# Editing an antibody Fv against Bacillus subtilis YdjM

The starting design is an antibody Fv, a pair of heavy and light variable domains, with no well-defined predicted position on its target, the uncharacterized *Bacillus subtilis* protein YdjM.

Target sequence: MLKKVILAAFILVGSTLGAFSFSSDASAKHVNGNITWYNGVGKKGSSGKKLGHWDCATKIGFDVPRNGTKIRAYAKAKPKKVITVYKNDVGRMPNAVLDVSPKAFKALGYPLSKGKVAGHYSY

Starting design: VH: QVQLVQSGAEVKKPGASVKVSCKASGYTFTNSIMHWVRQAPGQGLEWMGYIVAFDGETKYNEKFKGKATMTSDTSASTAYMELSSLRSDDTAVYYCARDVYKDGDFYYWGQGTTVTVSS VL: DIVMTQSPSTLSASVGDRVTITCKASQSIGNDLAWYQQKPGKAPKLLISDASTLQSGVPSRFSGSGSGTEFTLTISSLQPDDFATYFCQQPDSDVRTFGQGTKLEIK

Every structure and every effect on binding here is a computational judgment of a modelled interface, not a measurement. Binder residues carry H: for the heavy chain or L: for the light chain, and target residues have no prefix. Numbering runs sequentially along each chain. Each variant is built on the current lead, the best design so far, and compared with it.

## H:K102G/H:D103G

H:K102G/H:D103G is expected to weaken the complex with YdjM. The edits strip neighbouring charged side chains from CDR-H3, the third binding loop of the heavy chain. Neither design is placed reliably, so contacts cannot explain the result, though extra glycines may make the loop too flexible. The starting design remains the current lead.

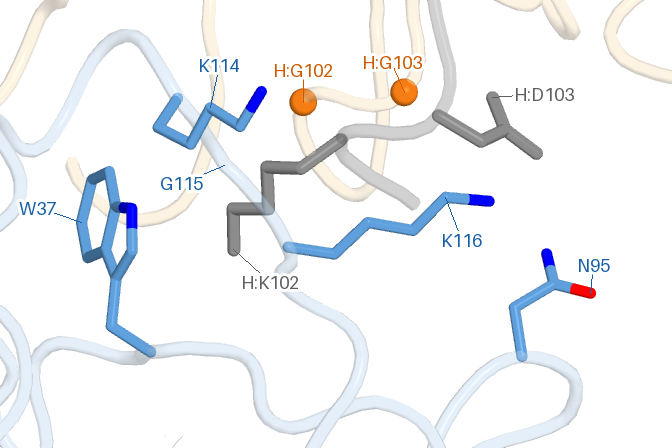
H:K102G/H:D103G is shown with target W37, N95, K114, G115 and K116, with old side chains in gray, new ones in orange and target residues in blue. Dashes in these pictures mark polar contacts in a single prediction; the description keeps to bonds found in a majority of the models.

## H:D99Q

For H:D99Q, the predicted effect on binding is favorable. The Fv now takes up a defined position, in which this CDR-H3 glutamine rests against target S113 and hydrogen-bonds to its backbone. A neutral amide can donate hydrogen bonds and is easier to bury than a carboxylate, which may explain why it suits this spot. The edit is carried forward.

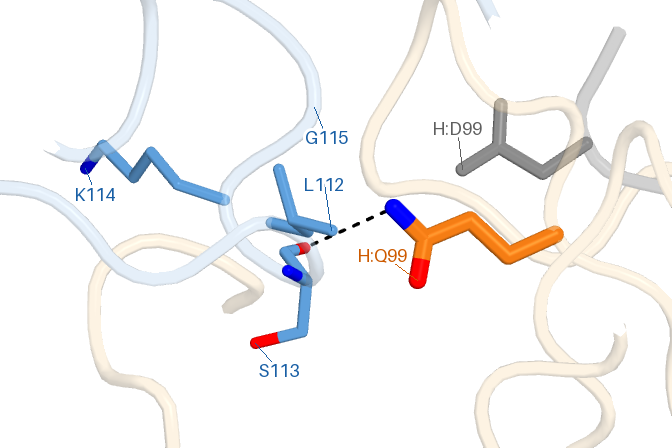
H:D99Q is shown with target L112, S113, K114 and G115.

## H:K102G

H:K102G on its own gives a better predicted binder. The CDR-H3 lysine only grazes target T36, G115 and K116, as does the glycine, and the backbone of H:T30 loses a hydrogen bond to N39. Contacts therefore do not account for the gain. Removing a long, positive side chain near K116 may ease crowding or repulsion. The edit joins H:D99Q in the current lead.

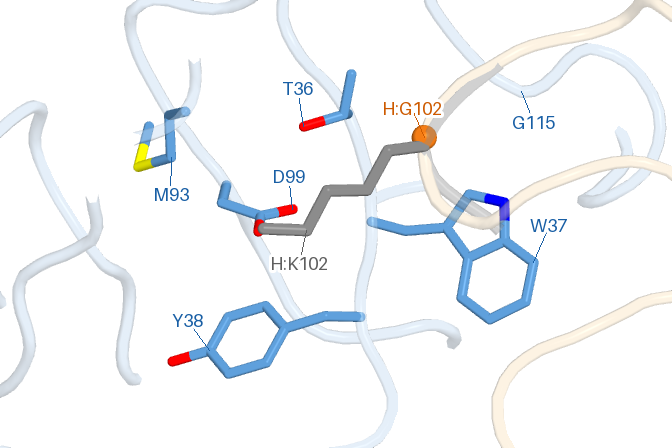
H:K102G is shown with target T36, W37, Y38, M93, D99 and G115.

## H:D103L/L:D94S

H:D103L/L:D94S yields a binder predicted to be about equivalent to the current lead. In CDR-H3, leucine gives up a salt bridge with K116 and merely brushes the target. In CDR-L3, serine stays against P111 but loses the aspartate's hydrogen bond to S113.

Elsewhere, hydrogen bonds form from H:Y50 to S113 and from the H:T30 backbone to N39, while H:Y101 loses its packing with Y38 and L:R96 loses part of its hold on S113. These changes may offset one another. Neither edit is kept.

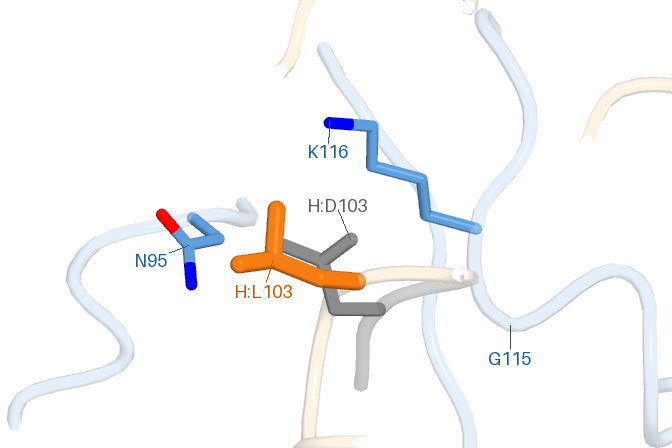
H:D103L is shown with target N95, G115 and K116.

## L:R96K

L:R96K is expected to weaken the complex slightly. At this CDR-L3 position, lysine preserves the charge and the hydrogen bonding to S113, but not arginine's close fit against that residue. H:F54 also loses its packing with W37 and L112. The flat guanidinium group may seat the Fv a little better than an amine does. The arginine stays.

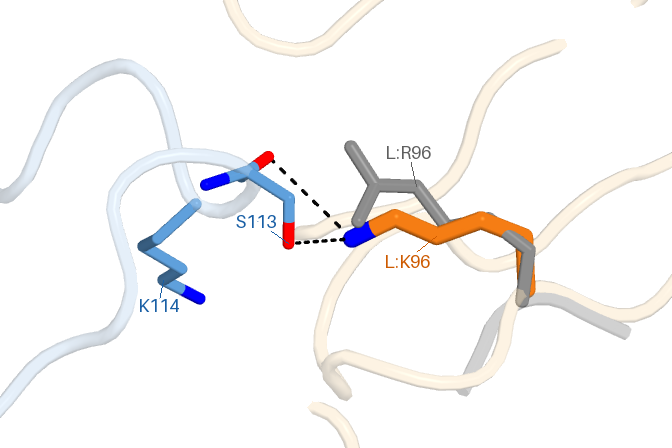
L:R96K is shown with target S113 and K114.

## H:I33V/H:Q99G

The computed effect of H:I33V/H:Q99G is strongly unfavorable. In the current lead, H:I33 in CDR-H1 lies against W37, L112 and S113, while H:Q99 hydrogen-bonds to the S113 backbone. With both side chains cut back, the Fv no longer has a reliable placement. The pair probably removes too much support around S113, but this variant cannot apportion the loss. Both edits are discarded.

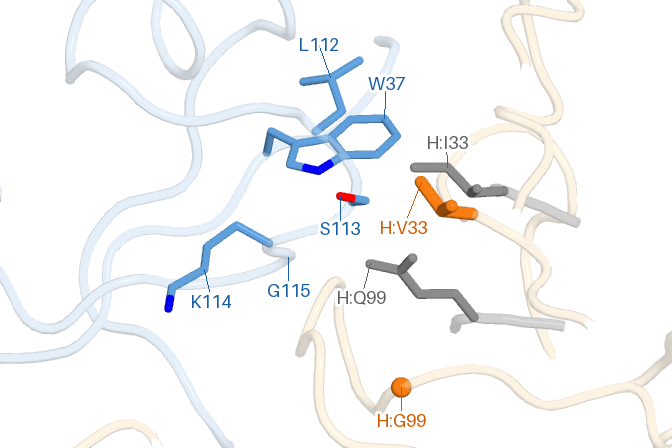
H:I33V/H:Q99G is shown with target W37, L112, S113, K114 and G115.

## L:R96D

L:R96D makes a far worse predicted binder. Arginine lies against S113 and hydrogen-bonds to its backbone and side chain, whereas the aspartate variant has no settled position. Aspartate is short, negative and unable to donate those bonds. Since lysine costs much less, reach and a positive donor group appear to matter here. The current lead stands.

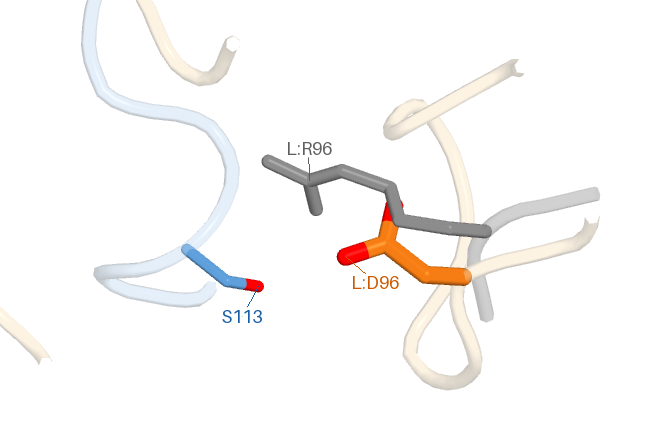
L:R96D is shown with target S113.

## L:D92E

L:D92E yields a binder modelled as roughly equal to the current lead. Either acid at this CDR-L3 position makes a salt bridge with K114 and hydrogen-bonds to it through the binder's backbone, so the extra length seems tolerated. H:N31 gains contact with N39, while packing is lost between H:I33 and W37 and between L:R96 and S113. The edit is not kept.

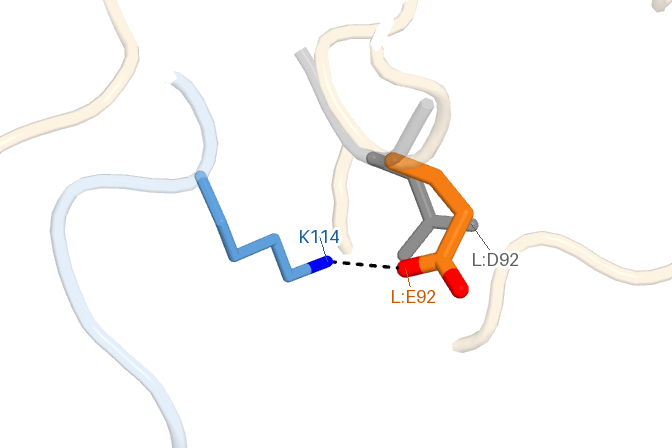
L:D92E is shown with target K114.

## H:V52G/H:Y101V

H:V52G/H:Y101V is expected to weaken the complex greatly. Beforehand, H:V52 in CDR-H2 only skims L112, while H:Y101 in CDR-H3 lies against W37 and Y38. Afterwards, the Fv cannot be placed with confidence. Losing an aromatic ring beside aromatic target residues is a plausible cause, but glycine could also unsettle CDR-H2, and neither edit is tested alone. Both are dropped.

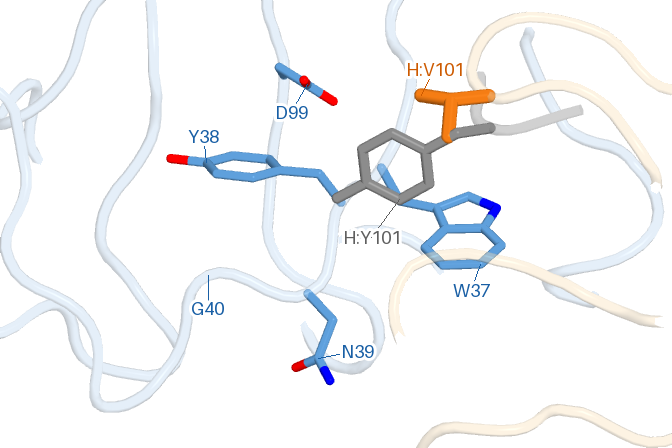
H:Y101V is shown with target W37, Y38, N39, G40 and D99.

## H:T30D/H:D103S

For H:T30D/H:D103S, the prediction is favorable. The new CDR-H1 aspartate keeps threonine's light contact with N39 and also approaches K43. The CDR-H3 serine gives up the K116 salt bridge and just brushes K114 and G115. Meanwhile, H:N31 gains a hydrogen bond to the N39 backbone.

That bond, a negative charge near K43 or a more relaxed CDR-H3 could each contribute, so the credit belongs to the pair. Both edits enter the current lead.

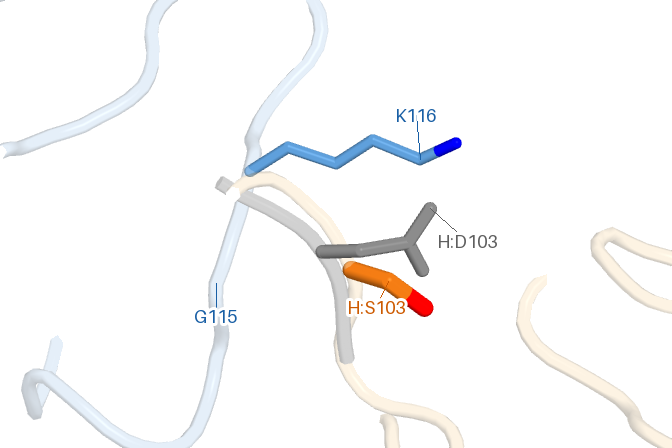
H:D103S is shown with target G115 and K116.

## L:D92Y

L:D92Y brings essentially no change in predicted binding. Tyrosine loses the salt bridge with K114, but its backbone still hydrogen-bonds to that lysine. The H:N31 bond to N39 and the packing of H:Y101 with Y38 also disappear. Together with the glutamate variant, this suggests that the side chain at L:92 matters little, perhaps because the backbone does the work. The aspartate stays.

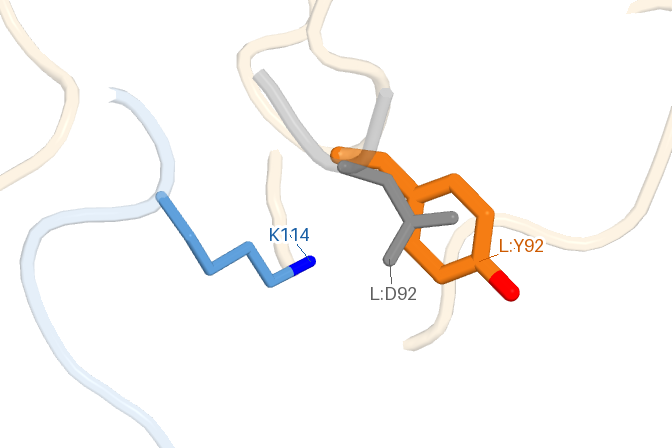
L:D92Y is shown with target K114.

## L:N31D/L:D92Y

L:N31D/L:D92Y yields a binder predicted to be on a par with the current lead. Position L:31, in CDR-L1, makes no consistent target contact as either asparagine or aspartate. Tyrosine again keeps only the backbone bond to K114, and H:Y101 loses its packing with Y38 and target D99. An added charge without a partner seems to offer little. Neither edit is kept.

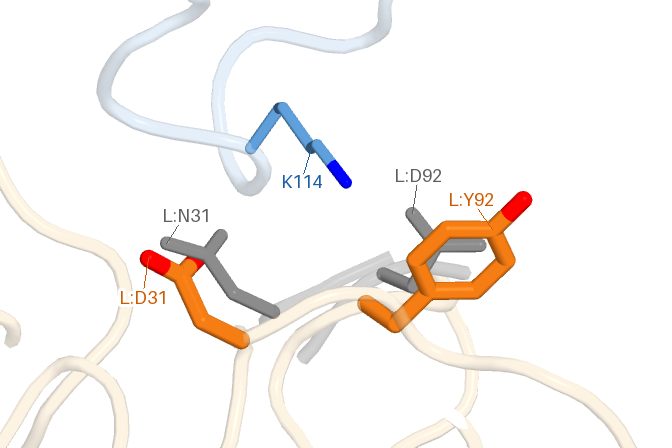
L:N31D/L:D92Y is shown with target K114.

## H:I33V

H:I33V alone is expected to weaken the complex. Valine, one carbon smaller, still reaches W37 but no longer fits against L112 and S113, and H:Y101 loses its packing with Y38. H:N31 settles against N39, and hydrogen bonds appear from H:Q99 to the L112 backbone and from H:Y101 to T36. These gains apparently cannot replace isoleucine's snug, nonpolar fit, and the isoleucine is retained.

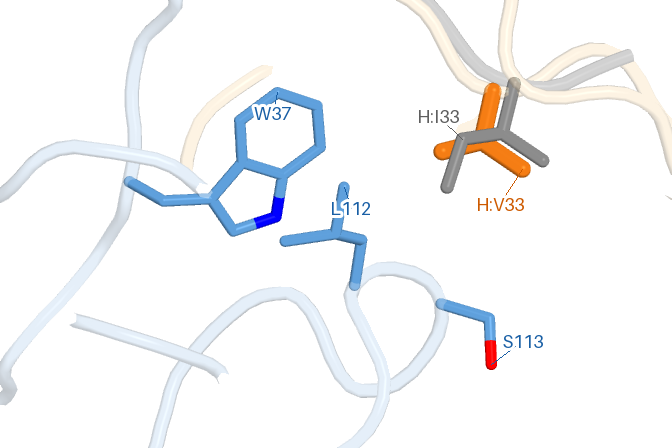
H:I33V is shown with target W37, L112 and S113.

## H:G102K

The computed effect of H:G102K, which restores the starting residue, is strongly unfavorable. Where glycine hardly meets the target, lysine now lies against T36, hydrogen-bonds to the W37 backbone and forms a salt bridge with target D99. However, H:Y101 loses its packing with Y38 and its own hydrogen bond to target D99, and H:N31 loses its bond to N39.

Lysine may compete with the neighbouring tyrosine or distort the loop. A residue can gain contacts while the predicted interface as a whole gets worse. The glycine stays.

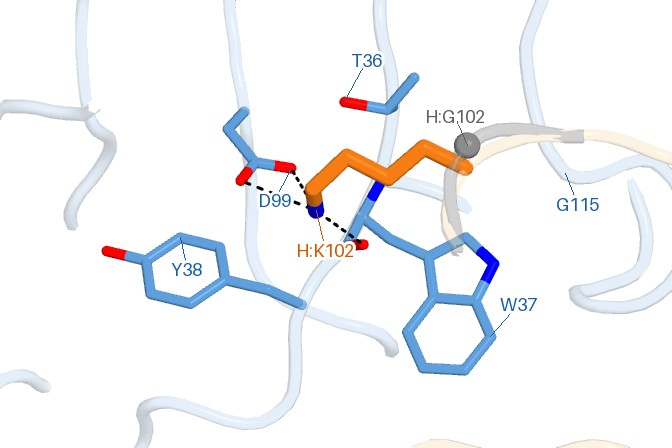
H:G102K is shown with target T36, W37, Y38, D99 and G115.

## The final design: H:T30D/H:D99Q/H:K102G/H:D103S

The best design overall carries these four heavy-chain edits and an unchanged light chain. It is predicted to bind far better than the start, although its modelled interface is only moderately certain.

Final sequence: VH: QVQLVQSGAEVKKPGASVKVSCKASGYTFDNSIMHWVRQAPGQGLEWMGYIVAFDGETKYNEKFKGKATMTSDTSASTAYMELSSLRSDDTAVYYCARQVYGSGDFYYWGQGTTVTVSS VL: DIVMTQSPSTLSASVGDRVTITCKASQSIGNDLAWYQQKPGKAPKLLISDASTLQSGVPSRFSGSGSGTEFTLTISSLQPDDFATYFCQQPDSDVRTFGQGTKLEIK

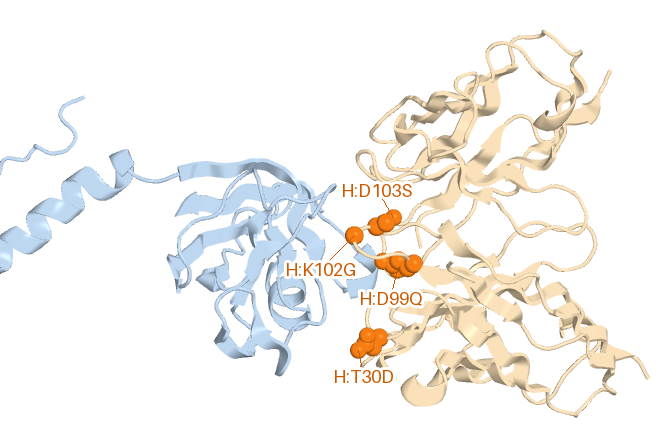
The whole final complex shows the target in pale blue, the binder in pale orange and the side chains that differ from the start as orange spheres.

## What YdjM wants from a binder

The predictions favor a binder that surrounds target S113 and covers the adjoining W37 and L112. They prefer a neutral amide at H:99, a long positive hydrogen-bond donor at L:96, with arginine slightly ahead of lysine, and isoleucine's full bulk at H:33. H:Y50 and L:D94 also meet S113. Aromatic rings extend the interface, with H:F54 against W37, N39, P102 and L112, and H:Y101 against Y38 and target D99, though neither is tested alone.

Acidic residues pair with the target's lysines: H:E57 with K106, L:D32 and L:D92 with K114, and L:D50 with K116. Not every salt bridge appears necessary. L:92 tolerates tyrosine, and serine at H:103 is favored when paired with aspartate at H:30.

The predictions favor glycine over lysine at H:102. They argue against an acid at L:96, against trimming H:I33 alone or with H:Q99, and against shrinking H:V52 and H:Y101 together.